Scientist: A tryptophan sits beside a proline in a loop of our target, a PKD domain-containing protein from Gammaproteobacteria. The binder is a nanobody, and both chains are numbered sequentially.

Target: MAVASVDLGNAVGADQKVTTPATTFATTDTIYAAVATTGSAANAVLNAKWTFGDGQTVNESSQTIAPNGDAVTSFHISKPDGWPKGSYKVEISLDGKVVASKDFTVQ

Starting nanobody: QVQLVESGGGLVQAGGSLRLSCAASGISFRAYDMAWYRQDPGKQRALVARITYDGRAKYDDSVKGRFTISRDNAKNTVHLQMNSLKPEDTAVYYCNAEPVFIPKEYWGQGTQVTVSS

Here is the predicted structure of the unmutated complex.
């Protein structure tokens, strides 16, 4: 079982895929990371760690999955009073090992 | 390695003005709320002015209309313009930085403001 891709967007559909891939977001957006996986596992742990600029942790969460073939798992973050503008990163870990990262900005 | 370095304090006559500056390093300044506090001898630090990461200012009632807090995100500085100073404004003034996402505070070493009558 492996992570095939990570896409970012401000919305996801019923299939958990982002509706419009993007790397730049508004201060009012909810920001999603859609993690596509291949293969099968009875128990795998995906973790998303979101950071700002100097390494300030924005959010960190985990999901335990049991995929049977290709699947998409989404993570999201929200800030009702708005995001600070600047550079962000999300790191995706599989079973404790970082396997992908994506940079994005808020403008 | 967060550092906050205050400057601009000193001795001034009542009715005068001072401009305090705080230079911040080791932080991503755009994701910090910044503030000035004051401390009188034997007392806890008290909020004077706060400015959020997105520029919204709040003031203690005793300084409204006389003090203005501002931030310069390009230079990583926060300022306190202190007008119409009174002897009661005499205190040590501290720069404070609070990350938006983490419940933590950082403090400068302070700068003395002395207002003579």
């Amino acid at each position: 079982m492996a992570v095939a891709s990570v896409d970012l967007g401000n919305a996801v559909g019923a299939d958990q895929k982002v509706t419009t891939p993007a790397t730049t977001f508004a201060t009012t957006d909810t920001i999603y990371a859609a993690v596509a996986t291949t293969g099968s596992a009875a128990n795998a742990v995906l973790n998303a760690k979101w950071t700002f600029g100097d390494g300030q942790t924005v959010n960190e969460s985990s999901q335990t999955i049991a995929p049977n073939g290709d699947a998409v798992t989404s993570f999201h973050i929200s800030k009702p009073d708005g995001w600070p503008k600047g550079s962000y990163k999300v790191e995706i870990s599989l079973d404790g090992k970082v396997v992908a990262s994506k940079d994005f900005t808020v403008q | 390695q967060v550092q906050l370095v205050e400057s601009g304090g000193g001795l001034v006559q009542a009715g005068g003005s001072l401009r305090l500056s705080c230079a911040a390093s080791g932080i991503s300044f755009r994701a910090y709320d910044m503030a000035w506090y004051r401390q009188d001898p034997g007392k806890q630090r008290a909020l004077v002015a706060r400015i959020t990461y997105d520029g919204r200012a709040k003031y203690d009632d005793s300084v409204k209309g006389r003090f203005t807090i501002s931030r310069d995100n390009a230079k990583n500085t926060v300022h306190l313009q202190m007008n119409s100073l009174k002897p009661e404004d005499t205190a040590v003034y501290y720069c404070n930085a609070e990350p938006v996402f983490i419940p933590k505070e950082y403090w400068g070493q302070g700068t003395q403001v002395t207002v003579s009558s």

Colleague: That is the target's Trp83, at a site that also includes the strand residues Phe52 and Gln56. Every structure and change in binding here is computed, not measured. Each variant is compared with the template, the best design so far.

Scientist: Is the CDR1 variant p.Ser28Ile predicted to bind less well than the starting template?

Colleague: Yes, weaker binding is predicted. Ser28 rests on target Phe52 and hydrogen-bonds to the backbone of target Asp54. Isoleucine has no hydroxyl, but the variant has no reliable pose, so the cause is uncertain.

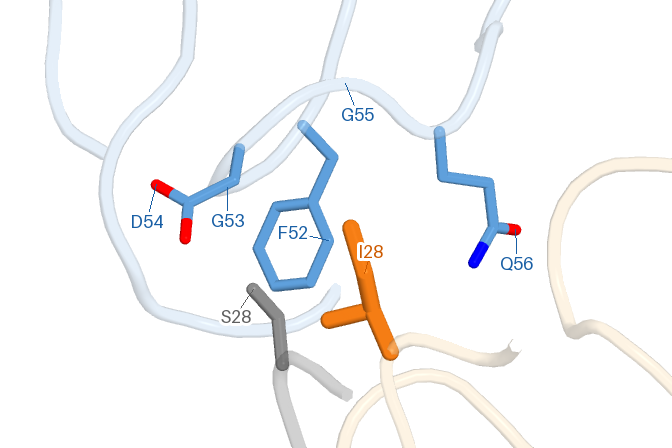
Binder p.Ser28Ile near target Phe52, Asp54 and Gln56, with the old side chain gray, the new one orange and target residues blue. These views use one predicted model apiece and draw its polar contacts as dashes; some don't hold up in repeat predictions, and the text doesn't count them.

Scientist: Would p.Tyr32Phe, also in CDR1, likely compromise the binder's hold?

Colleague: Yes, probably severely. Tyr32 only grazes target Gln56, yet removing its hydroxyl leaves no dependable pose. That faint contact doesn't explain so large a drop.

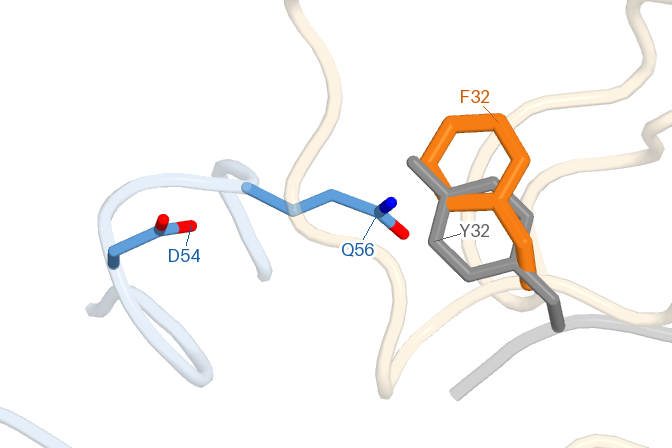
Binder p.Tyr32Phe near target Asp54 and Gln56.

Scientist: Does p.Tyr32Thr with p.Ile102Pro hurt binding?

Colleague: Yes, badly, by prediction. Tyr32 loses its ring, and CDR3's Ile102, which lies against target Gln56, becomes a backbone-constraining proline. No convincing pose emerges, and the swaps can't be judged separately.

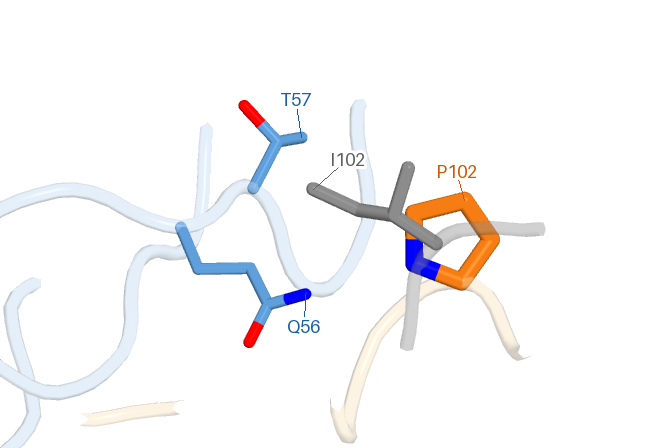
Binder p.Ile102Pro near target Gln56 and Thr57.

Scientist: What consequence does p.Pro99Asn in CDR3 have?

Colleague: Predicted binding becomes much stronger. Pro99 merely leans on target Gln56, whereas asparagine hydrogen-bonds to it, plausibly a better match for an amide. Binder Val100 gains a backbone hydrogen bond to target Lys79, and binder Phe101 reaches target Tyr88, though some CDR1 and CDR2 contacts go. This becomes the template.

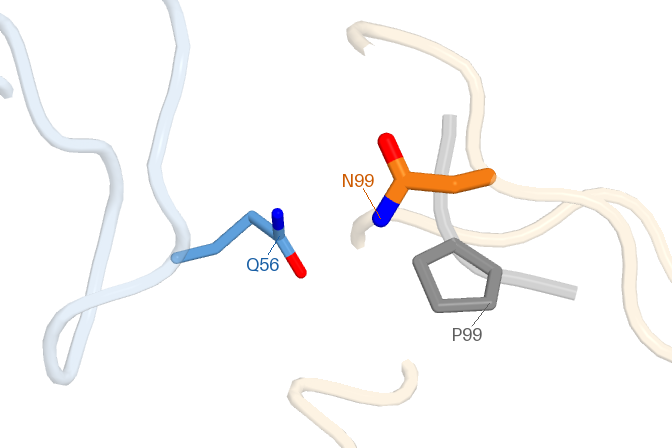
Binder p.Pro99Asn beside target Gln56.

Scientist: Tell me whether p.Asn99Ser leaves binding better or worse.

Colleague: Worse, in the model. Serine makes no lasting target contact, perhaps being too short to reach target Gln56. Binder Tyr32 picks up a hydrogen bond to that glutamine, apparently without compensating. Asn99 stays.

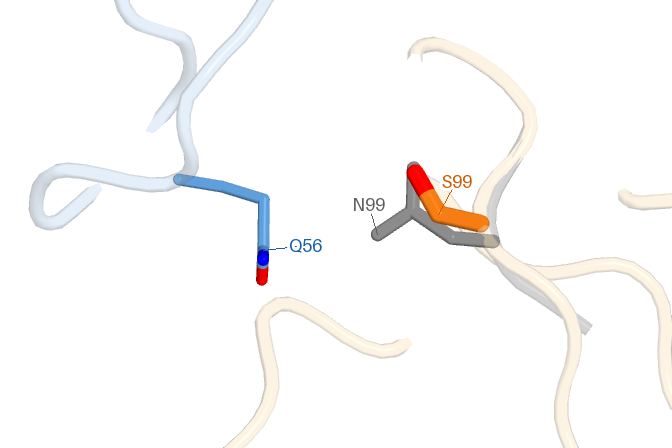
Binder p.Asn99Ser beside target Gln56.

Scientist: Should I expect p.Ser28Arg to boost binding?

Colleague: No, expect a decline. In this template, Ser28 hydrogen-bonds to target Asp54 and touches Gln56. Arginine adds a salt bridge with that aspartate and packing against Gly55, but binder Ala31 comes off target Phe52. The charge pair may not repay that loss and the cost of immobilizing a long side chain.

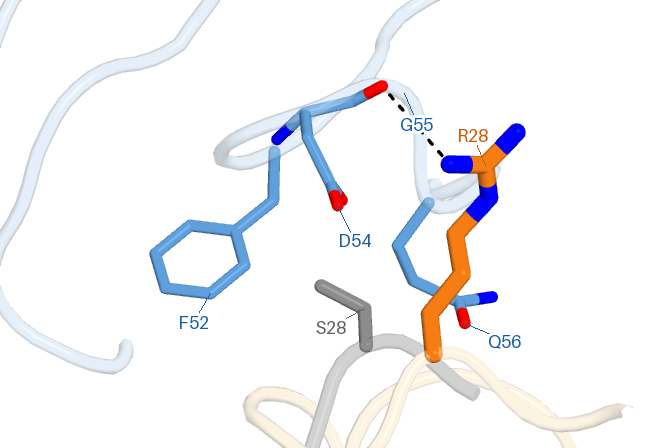
Binder p.Ser28Arg near target Phe52, Asp54, Gly55 and Gln56.

Scientist: Is weaker binding expected from p.Phe101Asn in CDR3?

Colleague: Yes, far weaker binding is predicted. Phe101 nestles among the target's Phe52, Gln56, Val58, Lys79, Trp83, Pro84 and Tyr88. A small polar amide presumably can't fill that largely hydrophobic pocket, and no trustworthy pose remains.

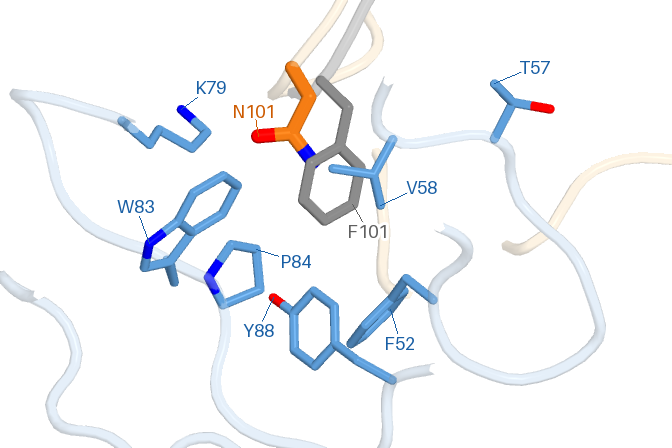
Binder p.Phe101Asn, laid onto the template's pose, among target Phe52, Val58, Trp83 and Tyr88.

Scientist: Would p.Tyr53Phe in CDR2 likely loosen the hold?

Colleague: Unlikely; it would probably tighten. The template's Tyr53 contacts only target Pro84, while phenylalanine lies against Trp83 too. Shedding the hydroxyl may let the ring settle on that nonpolar surface. Binder Arg30 also meets target Phe52, although Ser28 loses its hydrogen bond and Ala31 leaves target Gln56. This is the new template.

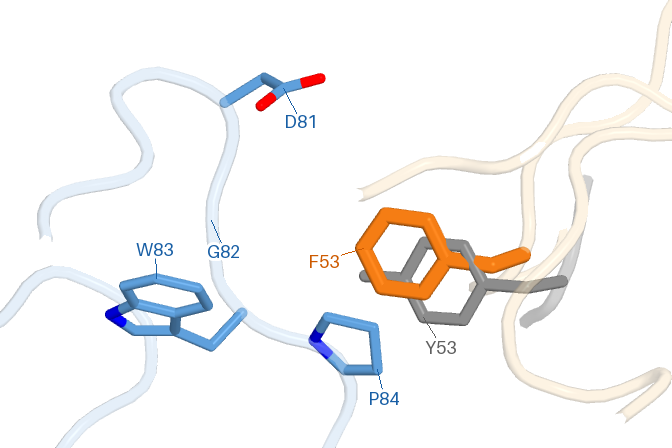
Binder p.Tyr53Phe near target Asp81, Gly82, Trp83 and Pro84.

Scientist: Does p.Arg30Glu in CDR1 hurt binding?

Colleague: No, computed binding is essentially unchanged. Both side chains rest against target Phe52, suggesting that their carbon stems matter more than their charge. The template keeps Arg30.

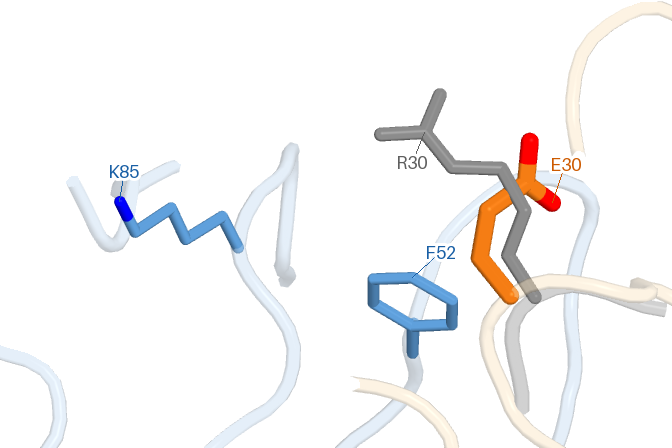
Binder p.Arg30Glu near target Phe52 and Lys85.

Scientist: What follows from p.Arg30Leu together with p.Phe101Leu?

Colleague: Modelled binding becomes much weaker. Leu30 leaves target Phe52 and just brushes Pro84 and Lys85. Leu101 stays in the pocket but misses target Gln56 and Tyr88. Either swap could be responsible.

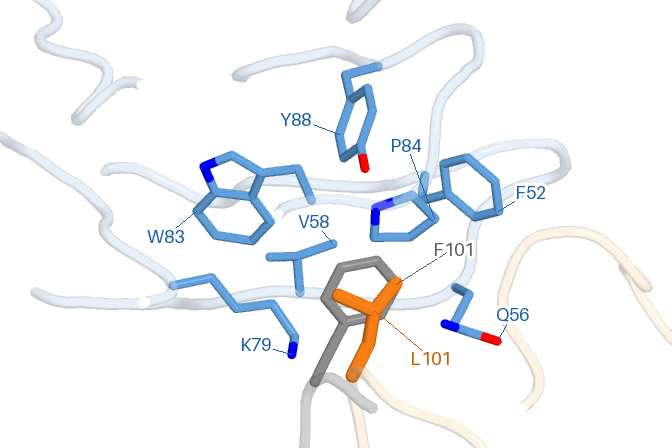
Binder p.Phe101Leu among target Phe52, Gln56, Trp83 and Tyr88.

Scientist: Does p.Phe101Trp leave binding better or worse?

Colleague: Much worse, the prediction says. Tryptophan touches the same target residues as phenylalanine, but neighboring binder Val100 loses its backbone hydrogen bond to target Lys79 and its contact with Pro84. The bigger ring may push CDR3 out of place.

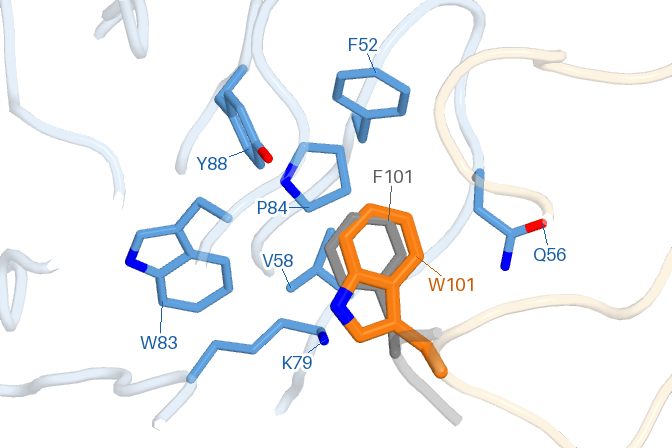
Binder p.Phe101Trp among target Phe52, Lys79, Trp83 and Pro84.

Scientist: Should I expect a boost from p.Tyr32His with p.Phe101Ile?

Colleague: No, expect a steep decline. His32 skims target Gln56 as tyrosine does. Ile101 loses target Lys79, Trp83 and Tyr88, and binder Val100's hydrogen bond disappears. A branched side chain may fill the pocket poorly, though neither swap is isolated.

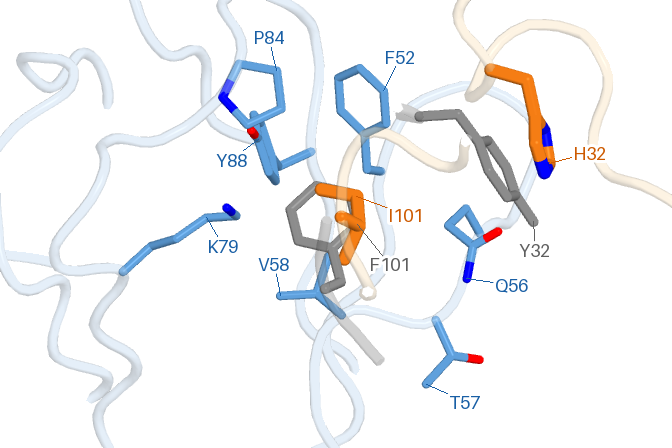
Binder p.Phe101Ile and p.Tyr32His near target Phe52, Gln56, Lys79 and Tyr88.

Scientist: Is the p.Arg30Tyr variant expected to bind less well than the template?

Colleague: Yes, weaker binding is expected. Tyrosine contacts target Phe52 just as arginine and glutamate do, so the contacts don't account for the difference.

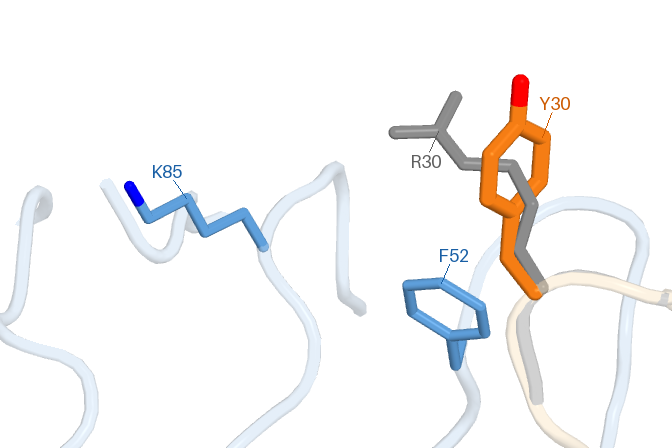
Binder p.Arg30Tyr near target Phe52 and Lys85.

Scientist: Would p.Phe101Gly likely compromise the hold?

Colleague: Yes, probably drastically. Glycine offers no side chain to the pocket around target Trp83 and may make CDR3 floppier. The variant finds no credible pose.

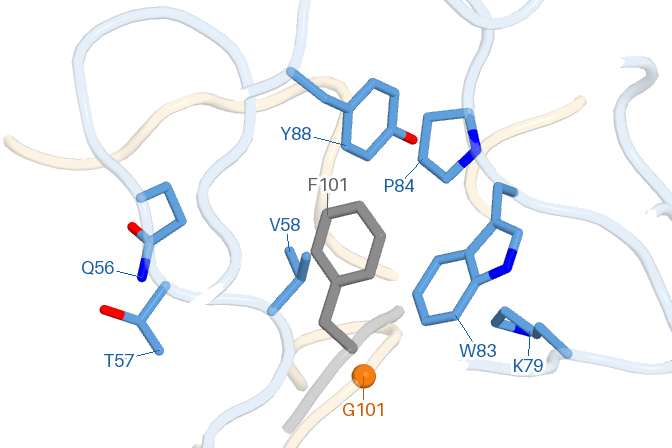
Binder p.Phe101Gly near target Val58, Trp83, Pro84 and Tyr88.

Scientist: Does p.Ser28Ile with p.Thr52Ala hurt binding?

Colleague: No, it is predicted to help. Ser28 now makes only glancing contacts, whereas isoleucine packs against target Phe52, Asp54, Gly55 and Gln56. Binder Ala31 regains that glutamine too. Binder position 52, in CDR2, has no persistent target contact before or after. Since p.Ser28Ile alone fares worse in the starting design, the gain may depend on the partner swap or the changed template. Both swaps carry forward.

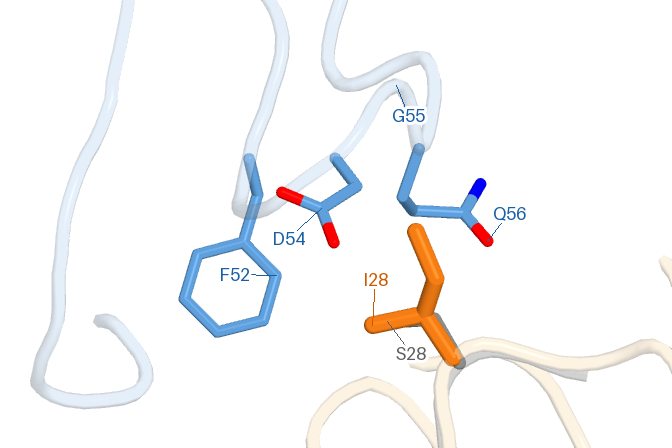
Binder p.Ser28Ile near target Phe52, Asp54, Gly55 and Gln56.

Scientist: What consequence does p.Phe53Tyr with p.Phe101Lys have?

Colleague: Predicted binding falls sharply, with no reliable pose. The hydroxyl returns to the ring facing target Trp83 and Pro84, and a positive charge replaces the ring in the pocket beside target Lys79. Earlier single swaps suggest that both changes cost something.

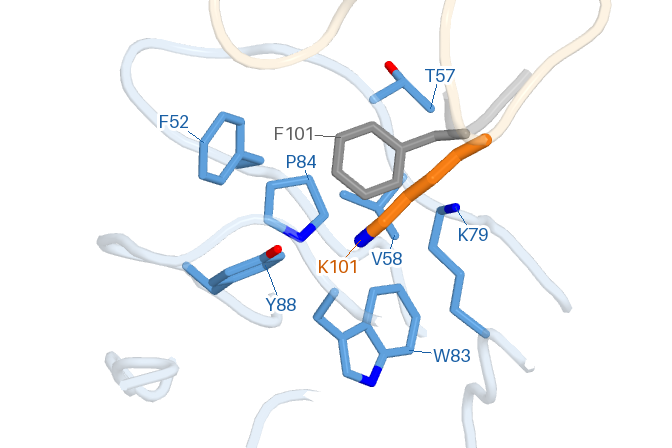
Binder p.Phe101Lys, laid onto the template's pose, among target Phe52, Lys79, Trp83 and Tyr88.

Scientist: Tell me whether p.Arg30Glu with p.Asp54Asn leaves binding better or worse.

Colleague: Neither; it looks about equal in the model. Glu30 keeps target Phe52 but lacks the hydrogen bond Arg30 now makes to the backbone of target Lys85, and binder Ile28 slips off target Gly55. Binder position 54, in CDR2, holds no stable contact either way. The template stands.

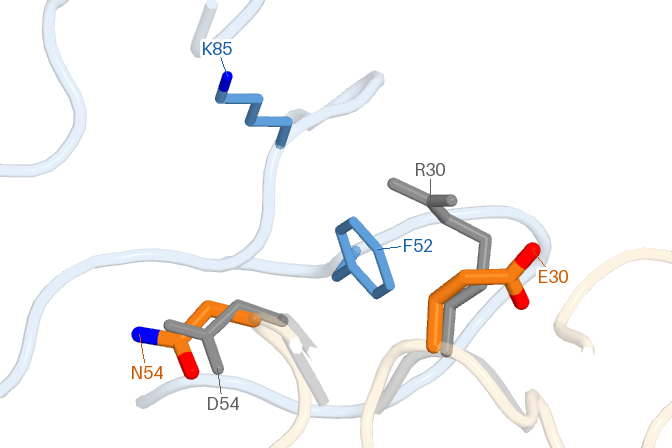
Binder p.Arg30Glu and p.Asp54Asn, with target Phe52 and Lys85.

Scientist: Should I expect p.Lys58Glu with p.Lys104Leu to boost binding?

Colleague: No, expect no change. These CDR2 and CDR3 positions don't steadily engage the target before or after, which may be why removing both positive charges matters so little. Neither swap is kept.

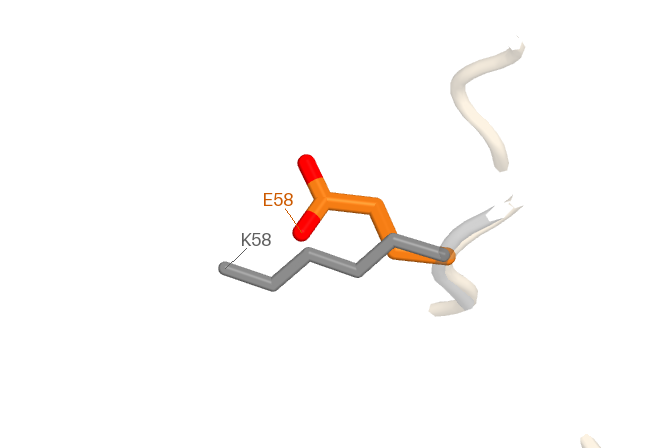
Binder p.Lys58Glu, with no target residue close enough to be drawn.

Scientist: Which design is best overall?

Colleague: The one carrying p.Ser28Ile, p.Thr52Ala, p.Tyr53Phe and p.Pro99Asn. It is predicted to bind far better than the start, with a confidently modelled interface.

Its sequence: QVQLVESGGGLVQAGGSLRLSCAASGIIFRAYDMAWYRQDPGKQRALVARIAFDGRAKYDDSVKGRFTISRDNAKNTVHLQMNSLKPEDTAVYYCNAENVFIPKEYWGQGTQVTVSS

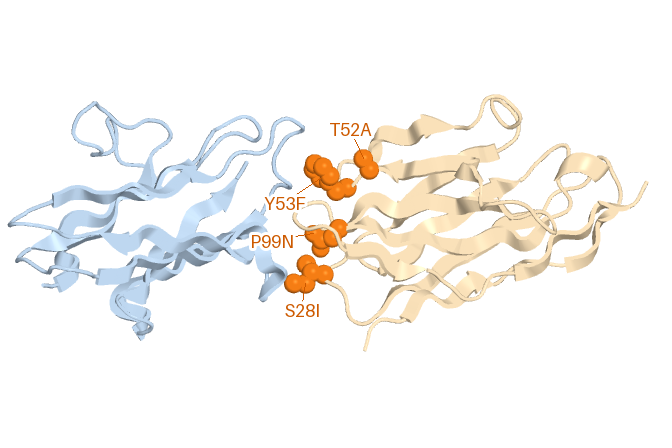
The final complex, with the target pale blue, the binder pale orange and side chains that differ from the start as orange spheres.

Scientist: So what does this target want from a binder?

Colleague: The predictions favor phenylalanine at binder position 101, filling the pocket between target Phe52 and Trp83, with binder Val100's backbone bonded to target Lys79. They favor an asparagine at 99 that hydrogen-bonds to target Gln56, and a ring without a hydroxyl at 53 against target Trp83 and Pro84. In CDR1, Ala31 and Ile28 cover target Phe52 and Gln56, though the isoleucine is favored only alongside the other retained swaps. Binder position 30 accepts a flexible side chain of either charge. The predictions argue against tyrosine there, arginine at 28, serine at 99, replacing Tyr32, and above all a larger, smaller or polar substitute for Phe101.